Shaping a nanobody against a phage tail assembly protein

A methionine on one of the target's helices marks this site, lying against both a leucine and a tryptophan of the starting binder. The target is a phage tail assembly protein from Moraxellaceae, and the binder is a nanobody (VHH) of 118 residues. Every complex described here is a model, and every binding outcome is predicted rather than measured.

Target sequence: MSNQNQNTANPTHLVAEQLNTHTMIVLKFPIKNGLGETVSELKMRRAKVGDLRTVGQMKNEMEQELALFACLTGLVPEDLDLLDTADYKQIQDTFRKFSE

Starting binder: EVQLVESGGGLVQAGGSLRLSCAASGFTFSLGYMGWYRQAPGKQRVVVASISWIDSTNYPDSVKGRFTISRDNAKNTVYLQMNSLKPEDTAVYYCAKENLIGPWEIHWGQGTQVTVSS

Co-folded model of the target and the binder:
Amino acid sequence: MSNQNQNTANPTHLVAEQLNTHTMIVLKFPIKNGLGETVSELKMRRAKVGDLRTVGQMKNEMEQELALFACLTGLVPEDLDLLDTADYKQIQDTFRKFSE
Amino acid sequence: EVQLVESGGGLVQAGGSLRLSCAASGFTFSLGYMGWYRQAPGKQRVVVASISWIDSTNYPDSVKGRFTISRDNAKNTVYLQMNSLKPEDTAVYYCAKENLIGPWEIHWGQGTQVTVSS
């Protein structure tokens, strides 16, 4: 048995999929968060249906996107406002890949 | 109500260029997520360019480097510059207003025909 990832009930496979749900984003322009800590990278999880339902209650698309990305990256909304647009684009591109 | 009106399509020789325009109304244009799609006969409608509210753009590999999406918020207009056109680019091109995030209703224009002859 040379490849456990081919077994449908393999616990190692299930753990690997959970670990692969996060994407690391290295910030080109680090920020300081509300606690004064320097943030040079973000760990972005995949969106779940509940996340989409929660932000879908908001009135406009920009606010929905900002709220969702705050949730997925673990940043508070105020800290997202500090990001360079090049780094925000990385978040947008990462989210786009989740649907592929 | 969202309304999108495309213009600028036509017949062009291979290697040529066209610029498509899409006049938009019925939403806050500067905050909109806009795209261009195309549909060849018998094929599915596929995205060829998108632009977000921060002017972040995306292109599939098939058109990257040849097509450029842009917008003018003062005119509520989105553009698609198509260069180095190939016969494979022949399709009806649609302007779209979409969300990166749901609810996932895409608003379509009526389309404009682009025909690239060899």

Numbering runs sequentially along each chain, without an antibody scheme. All changes are in the binder, mostly in its binding loops, CDR1 to CDR3. Each step is made on, and compared with, the best design so far, called the reference.

1. What is the call on p.Tyr33Val/p.Ser52Gly: keep, cut, or indifferent? Prediction: cut; binding worsens. In the reference, Tyr33 of CDR1 hydrogen-bonds to target Arg96, and Ser52 of CDR2 to target Gln92. Neither valine nor glycine has a hydroxyl to offer. The variant cannot be placed on the target with confidence, so its contacts are unknown, and the loss cannot be assigned to either change alone.

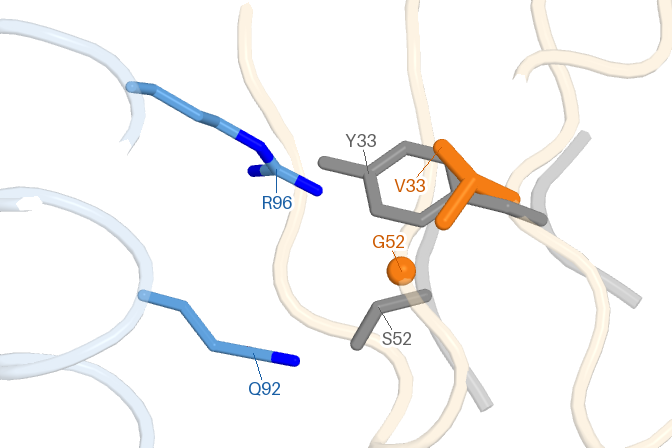
The p.Tyr33Val/p.Ser52Gly changes beside target Gln92 and Arg96, with old side chains in gray, new in orange and target residues in blue. Only one of the repeated predictions is pictured each time, with dashes for its possible hydrogen bonds; the text goes by what most predictions agree on, which may be fewer bonds.

2. Does p.Trp53His make this binder stickier to the target? Prediction: no, less sticky. Trp53 of CDR2 rests against target Met62, Leu66 and Tyr88 and hydrogen-bonds to target Glu65. Histidine is smaller and more polar, so it probably covers this hydrophobic patch poorly, although there is no reliable model of how it sits.

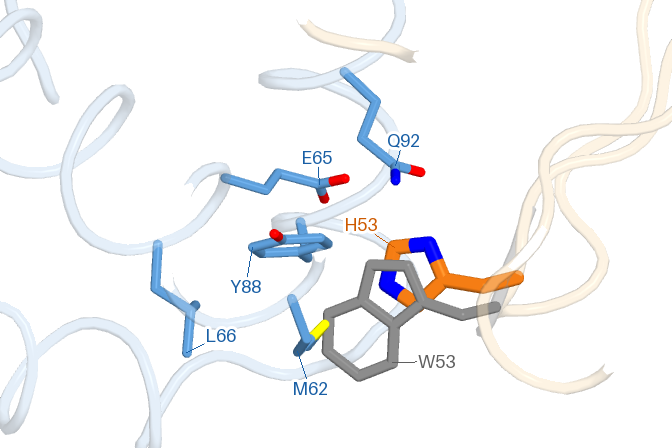
The p.Trp53His change among target Met62, Glu65, Leu66, Tyr88 and Gln92.

3. Should the p.Ser56Arg variant bind worse than the reference? Prediction: yes, worse. Ser56 of CDR2 lies against target Lys89. The variant's placement is uncertain, but a long, positive side chain beside that lysine could bring both crowding and repulsion.

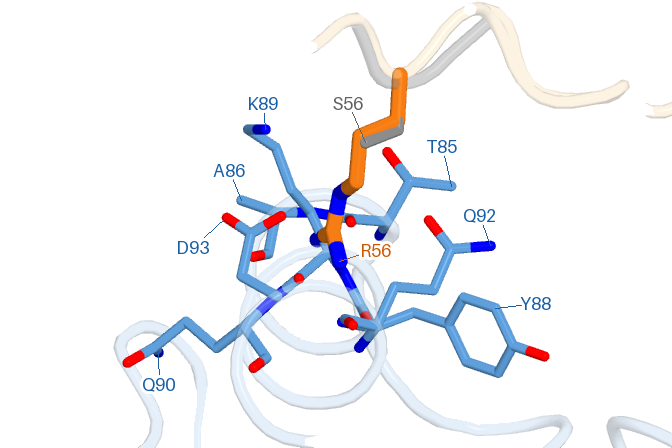
The p.Ser56Arg variant laid onto the earlier design's pose, near target Lys89, Gln92 and Asp93.

4. Is the effect of p.Tyr33Phe/p.Ile54Leu on affinity positive, negative, or null? Prediction: negative. Phenylalanine lacks the hydroxyl that lets a tyrosine side chain bond to target Arg96. In CDR2, Ile54 fits against target Tyr88 and Gln92, and leucine has the same volume but branches differently. Either difference could matter, and the variant yields no dependable complex to help separate them.

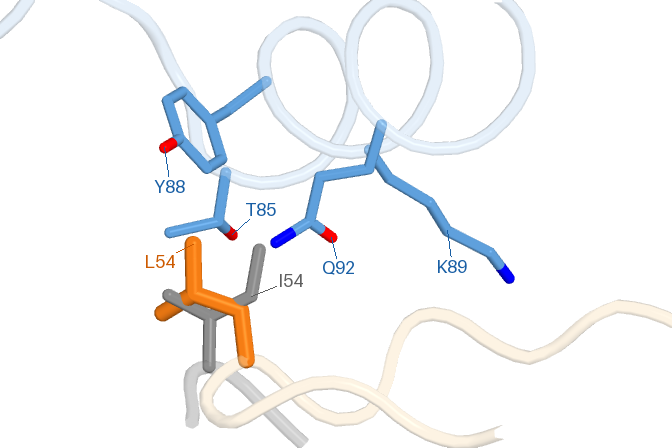
The p.Ile54Leu change beside target Thr85, Tyr88, Lys89 and Gln92.

5. Does p.Trp104Ile strengthen or weaken the complex? Prediction: it does neither. Trp104 of CDR3 only grazes target Leu52, and isoleucine makes no lasting contact with the target. The large ring seems to contribute little from this peripheral position. The starting design remains the reference.

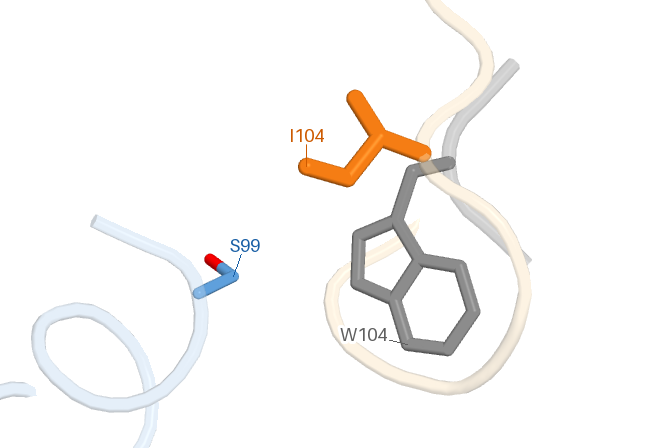
The p.Trp104Ile change near target Ser99, with the old binder laid onto the new pose.

6. Is p.Ile101Leu something you would regret ordering? Prediction: not really; binding is about unchanged. Ile101 of CDR3 sits against target Glu65, Leu68 and Phe95, whereas leucine meets target Leu52, Val55 and Gln64. Binder Trp53 gains packing against target Glu65, but binder Tyr33 loses its bond to target Arg96, and binder Leu100 leaves target Gln92 and Arg96. Gains and losses appear to cancel, and the change is not kept.

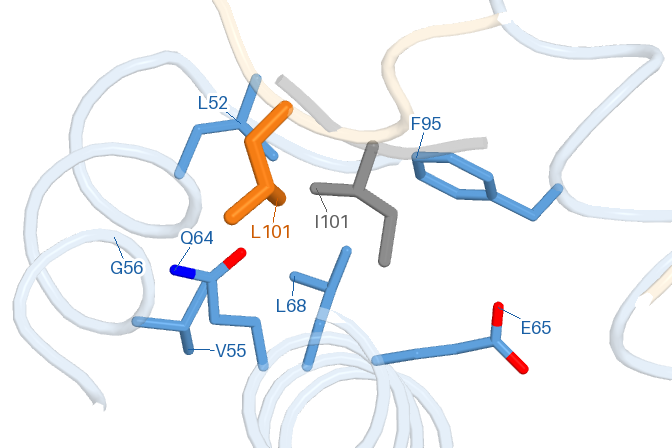
The p.Ile101Leu change among target Leu52, Val55, Gln64, Glu65, Leu68 and Phe95.

7. Keep, cut, or indifferent: where does p.Gly102Arg fall? Prediction: keep; binding improves greatly. Gly102 of CDR3 has no consistent contact with the target. Arginine hydrogen-bonds to the backbone of target Leu52 and to target Gln64, so its reach probably supplies a new anchor. That apparently outweighs a new close approach of like charges, binder Glu105 and target Glu61. This variant becomes the reference.

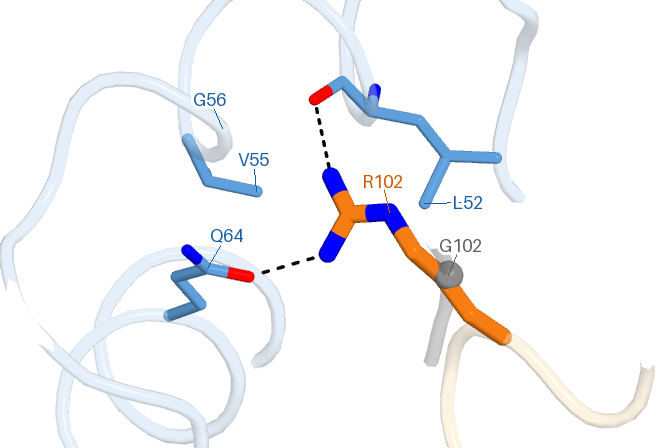
The p.Gly102Arg change beside target Leu52, Val55, Gly56 and Gln64.

8. Does p.Ser50Gly/p.Arg102Tyr make the binder stickier? Prediction: no, about equally sticky. Binder Ser50 only brushes target Arg96, and glycine holds no contact there. Tyrosine at binder position 102 gives up the bond to target Gln64, but it bonds to the backbone of target Leu52 and Gly56 and leans on that leucine. Binder Asn99 loses its packing against target Glu61. Tyrosine may be a fair substitute for arginine, though it is not tested alone. Neither change is kept.

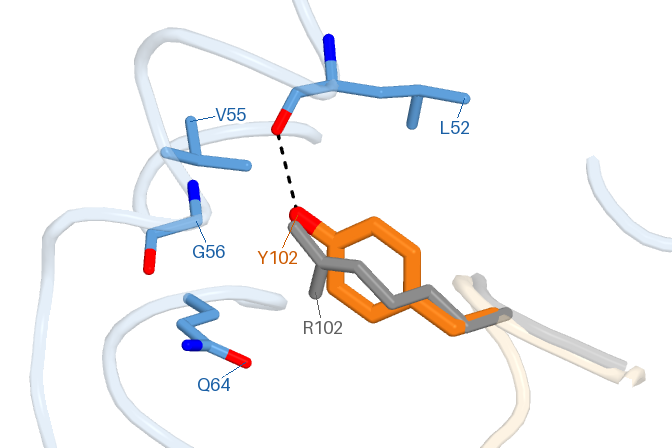
The p.Arg102Tyr change beside target Leu52, Val55, Gly56 and Gln64.

9. Would p.Lys97Glu be expected to bind worse than the reference? Prediction: yes, worse. Lys97 of CDR3 forms a salt bridge with target Glu61. Glutamate puts a negative charge beside that same carboxylate, and trading attraction for repulsion is the likely cause. The lysine stays.

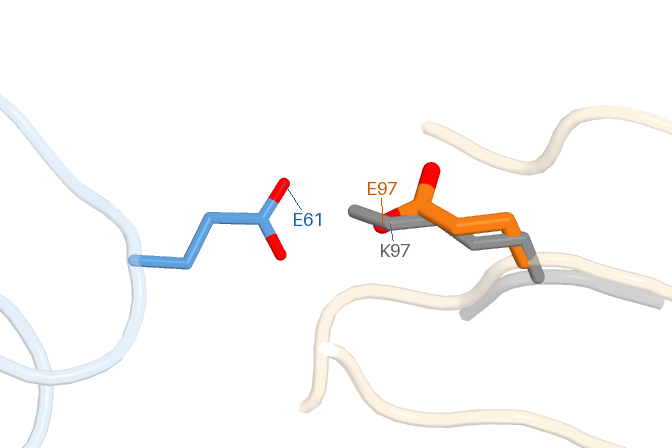
The p.Lys97Glu change next to target Glu61.

10. Is the effect of p.Asn99His on affinity positive, negative, or null? Prediction: negative. Asn99 of CDR3 rests against target Glu61, and histidine keeps that contact while adding a hydrogen bond. Elsewhere, binder Ile54 parts from target Thr85, binder Ile101 parts from target Glu65, and binder Arg102 loses its bond to the backbone of target Leu52. The bulkier ring may shift the binder enough to cost more than the local bond earns, and the asparagine stays.

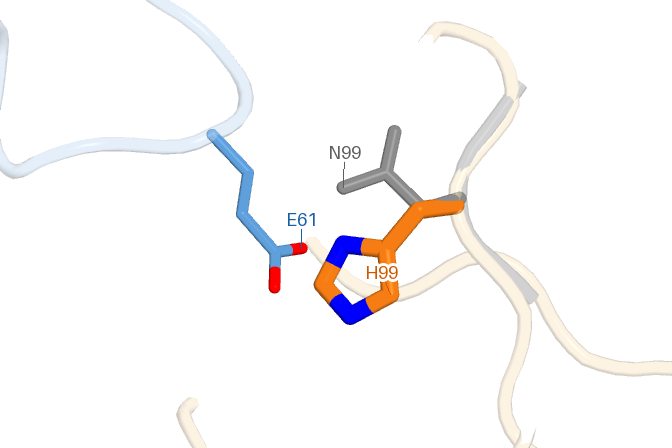
The p.Asn99His change next to target Glu61.

11. Does p.Thr57Glu strengthen or weaken the complex? Prediction: neither. In the current reference, Thr57 of CDR2 makes only glancing contact with target Lys89, and so does glutamate. The opposite charges form no salt bridge, which may be why nothing is gained. Binder Asn99 loses its packing against target Glu61, and the reference stands.

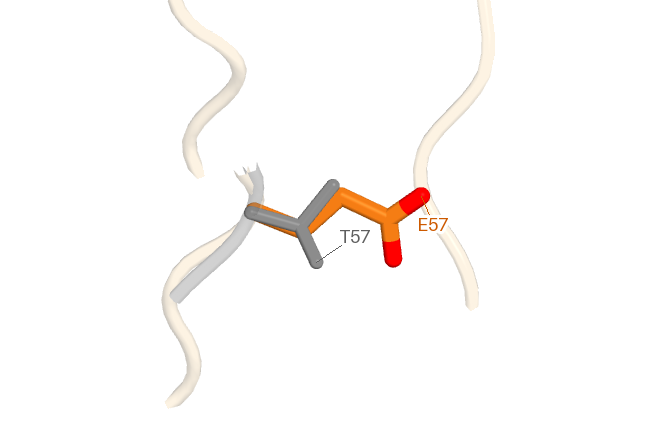
The p.Thr57Glu change, with no target residue close enough to be drawn.

12. Would you regret ordering p.Tyr33Asn? Prediction: not really; binding stays about level. In this reference, binder Tyr33 hydrogen-bonds to target Glu65 and Gln92 and lies against that glutamate. Asparagine retains only the bond to target Glu65, while binder Leu100 gains contact with target Phe69. The aromatic ring seems dispensable here, but the change is not carried forward.

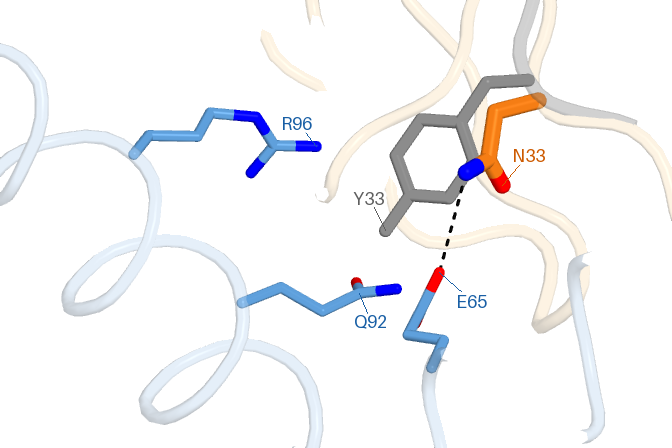
The p.Tyr33Asn change near target Glu65, Gln92 and Arg96.

13. What is the call on p.Ser52Leu/p.Asn58Ile: keep, cut, or indifferent? Prediction: cut; binding becomes far worse. In CDR2, Ser52 hydrogen-bonds to target Gln92 and Asn58 to target Asp93. Leucine merely presses against target Gln92, and isoleucine against target Arg96. Binder Trp53, Ile54 and Asn99 also lose packing with target Leu66, Thr85 and Glu61, respectively. Covering polar groups with side chains that cannot bond to them is probably costly, though the share of each change is unknown.

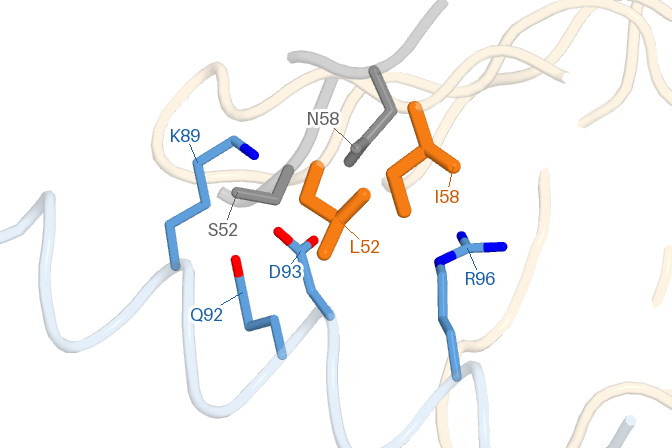
The p.Ser52Leu/p.Asn58Ile changes beside target Lys89, Gln92, Asp93 and Arg96.

14. Does p.Tyr33Ile make the binder stickier? Prediction: no, about as sticky as before. Isoleucine drops the tyrosine's hydrogen bonds to target Glu65 and Gln92 and scarcely reaches that glutamate. Binder Leu100 gains contact with target Phe69, while binder Ile54 loses it with target Gln92. Together with step 12, this suggests that neither the ring nor the bonds of binder Tyr33 are essential in this reference, which stays as it is.

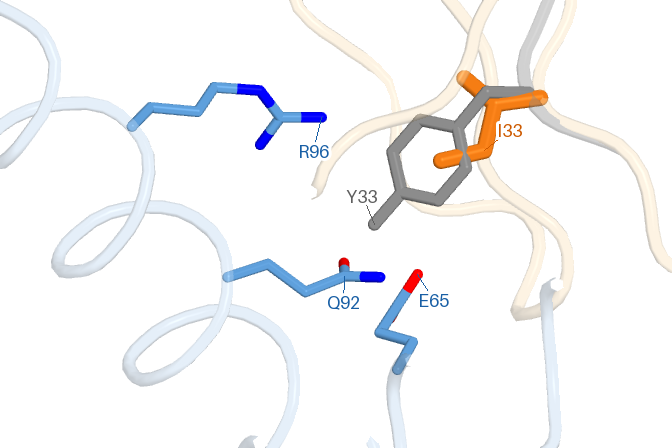
The p.Tyr33Ile change near target Glu65, Gln92 and Arg96.

15. Should p.Gly32Val/p.Ser56Asn bind worse than the reference? Prediction: no, it should bind better. Gly32 of CDR1 has no stable contact, and valine just brushes target Glu61. Asparagine keeps the serine's packing against target Lys89 and its hydrogen bond to target Gln92, and adds bonds to target Asp93 and the backbone of target Lys89. Binder Trp53, Ile54 and Asn58 gain packing with target Glu65, Lys89 and Arg96, respectively. Binder Ile54 and Leu100 lose it with target Gln92, as does binder Ile101 with target Glu65. The richer hydrogen bonding is a plausible explanation, but neither change is tested alone. Both enter the reference.

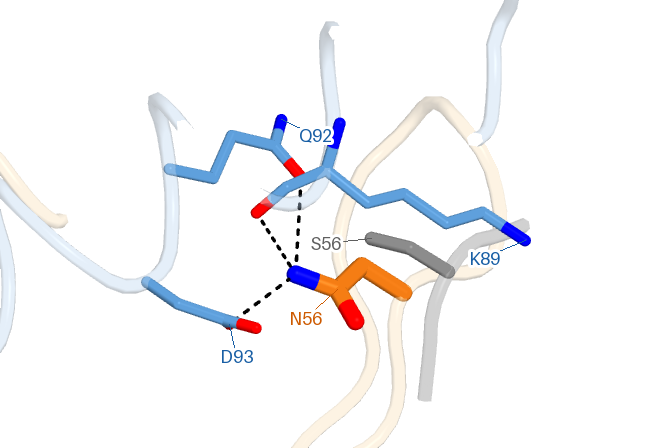
The p.Ser56Asn change beside target Lys89, Gln92 and Asp93.

16. Is the effect of p.Leu100Gly on affinity positive, negative, or null? Prediction: positive. Leu100 of CDR3 lies against target Phe95 and Arg96, whereas glycine only skims target Glu65 and Phe95, so the local contacts do not explain the gain. Elsewhere, binder Ile101 regains target Glu65, and binder Glu105 no longer sits close to the like charge of target Glu61. Glycine may let the loop settle more comfortably. The change is kept.

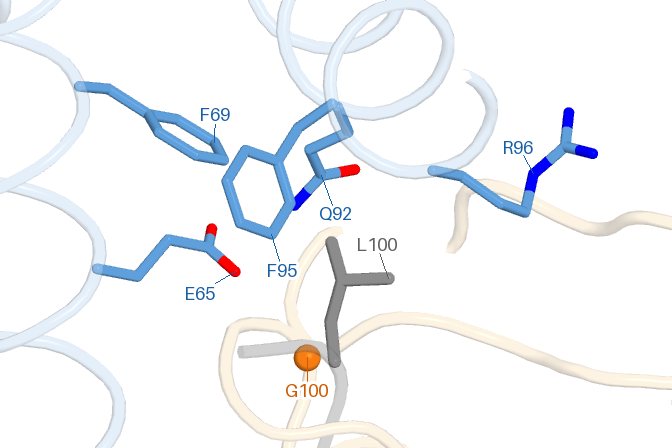
The p.Leu100Gly change among target Glu65, Phe69, Gln92, Phe95 and Arg96.

The best design overall carries p.Gly32Val/p.Ser56Asn/p.Leu100Gly/p.Gly102Arg. It is predicted to bind far better than the starting design, and its interface is modelled with confidence.

Final binder: EVQLVESGGGLVQAGGSLRLSCAASGFTFSLVYMGWYRQAPGKQRVVVASISWIDNTNYPDSVKGRFTISRDNAKNTVYLQMNSLKPEDTAVYYCAKENGIRPWEIHWGQGTQVTVSS

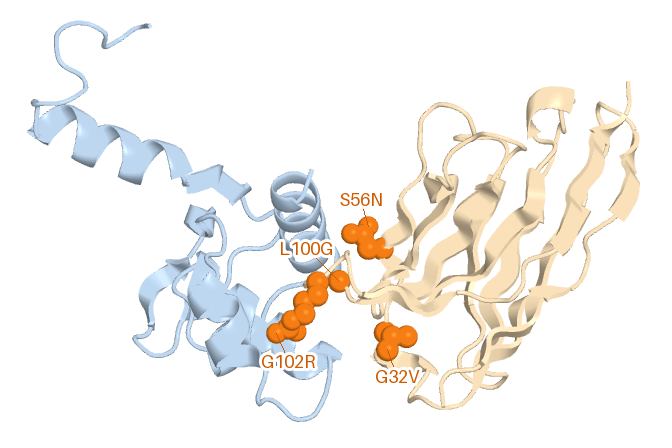
The whole final complex, with the target in pale blue, the binder in pale orange and the side chains that differ from the start as orange spheres.

What does this mostly helical site want from a binder? For its hydrophobic surfaces, the predictions favor a large aromatic residue, binder Trp53, over target Met62, Leu66 and Tyr88. Aliphatic side chains complete the packing, with binder Ile54 against target Thr85, Tyr88 and Lys89, and binder Ile101, where leucine does about as well, against target Leu68 and Phe95.

For the target's polar stretch of Lys89, Gln92, Asp93 and Arg96, they favor compact hydrogen-bonding residues: binder Ser52, Asn58 and Asn56, the last tested only alongside Val32. In CDR3 they favor a positive Lys97 facing target Glu61, glycine rather than leucine at position 100, and a long hydrogen-bond donor at 102 that reaches the backbone of target Leu52. Binder positions 33, 57 and 104 tolerate the single changes tried.

The predictions argue against histidine at binder position 53 or 99, arginine at 56, a negative charge at 97, and a hydrophobic pair in place of the polar residues at 52 and 58.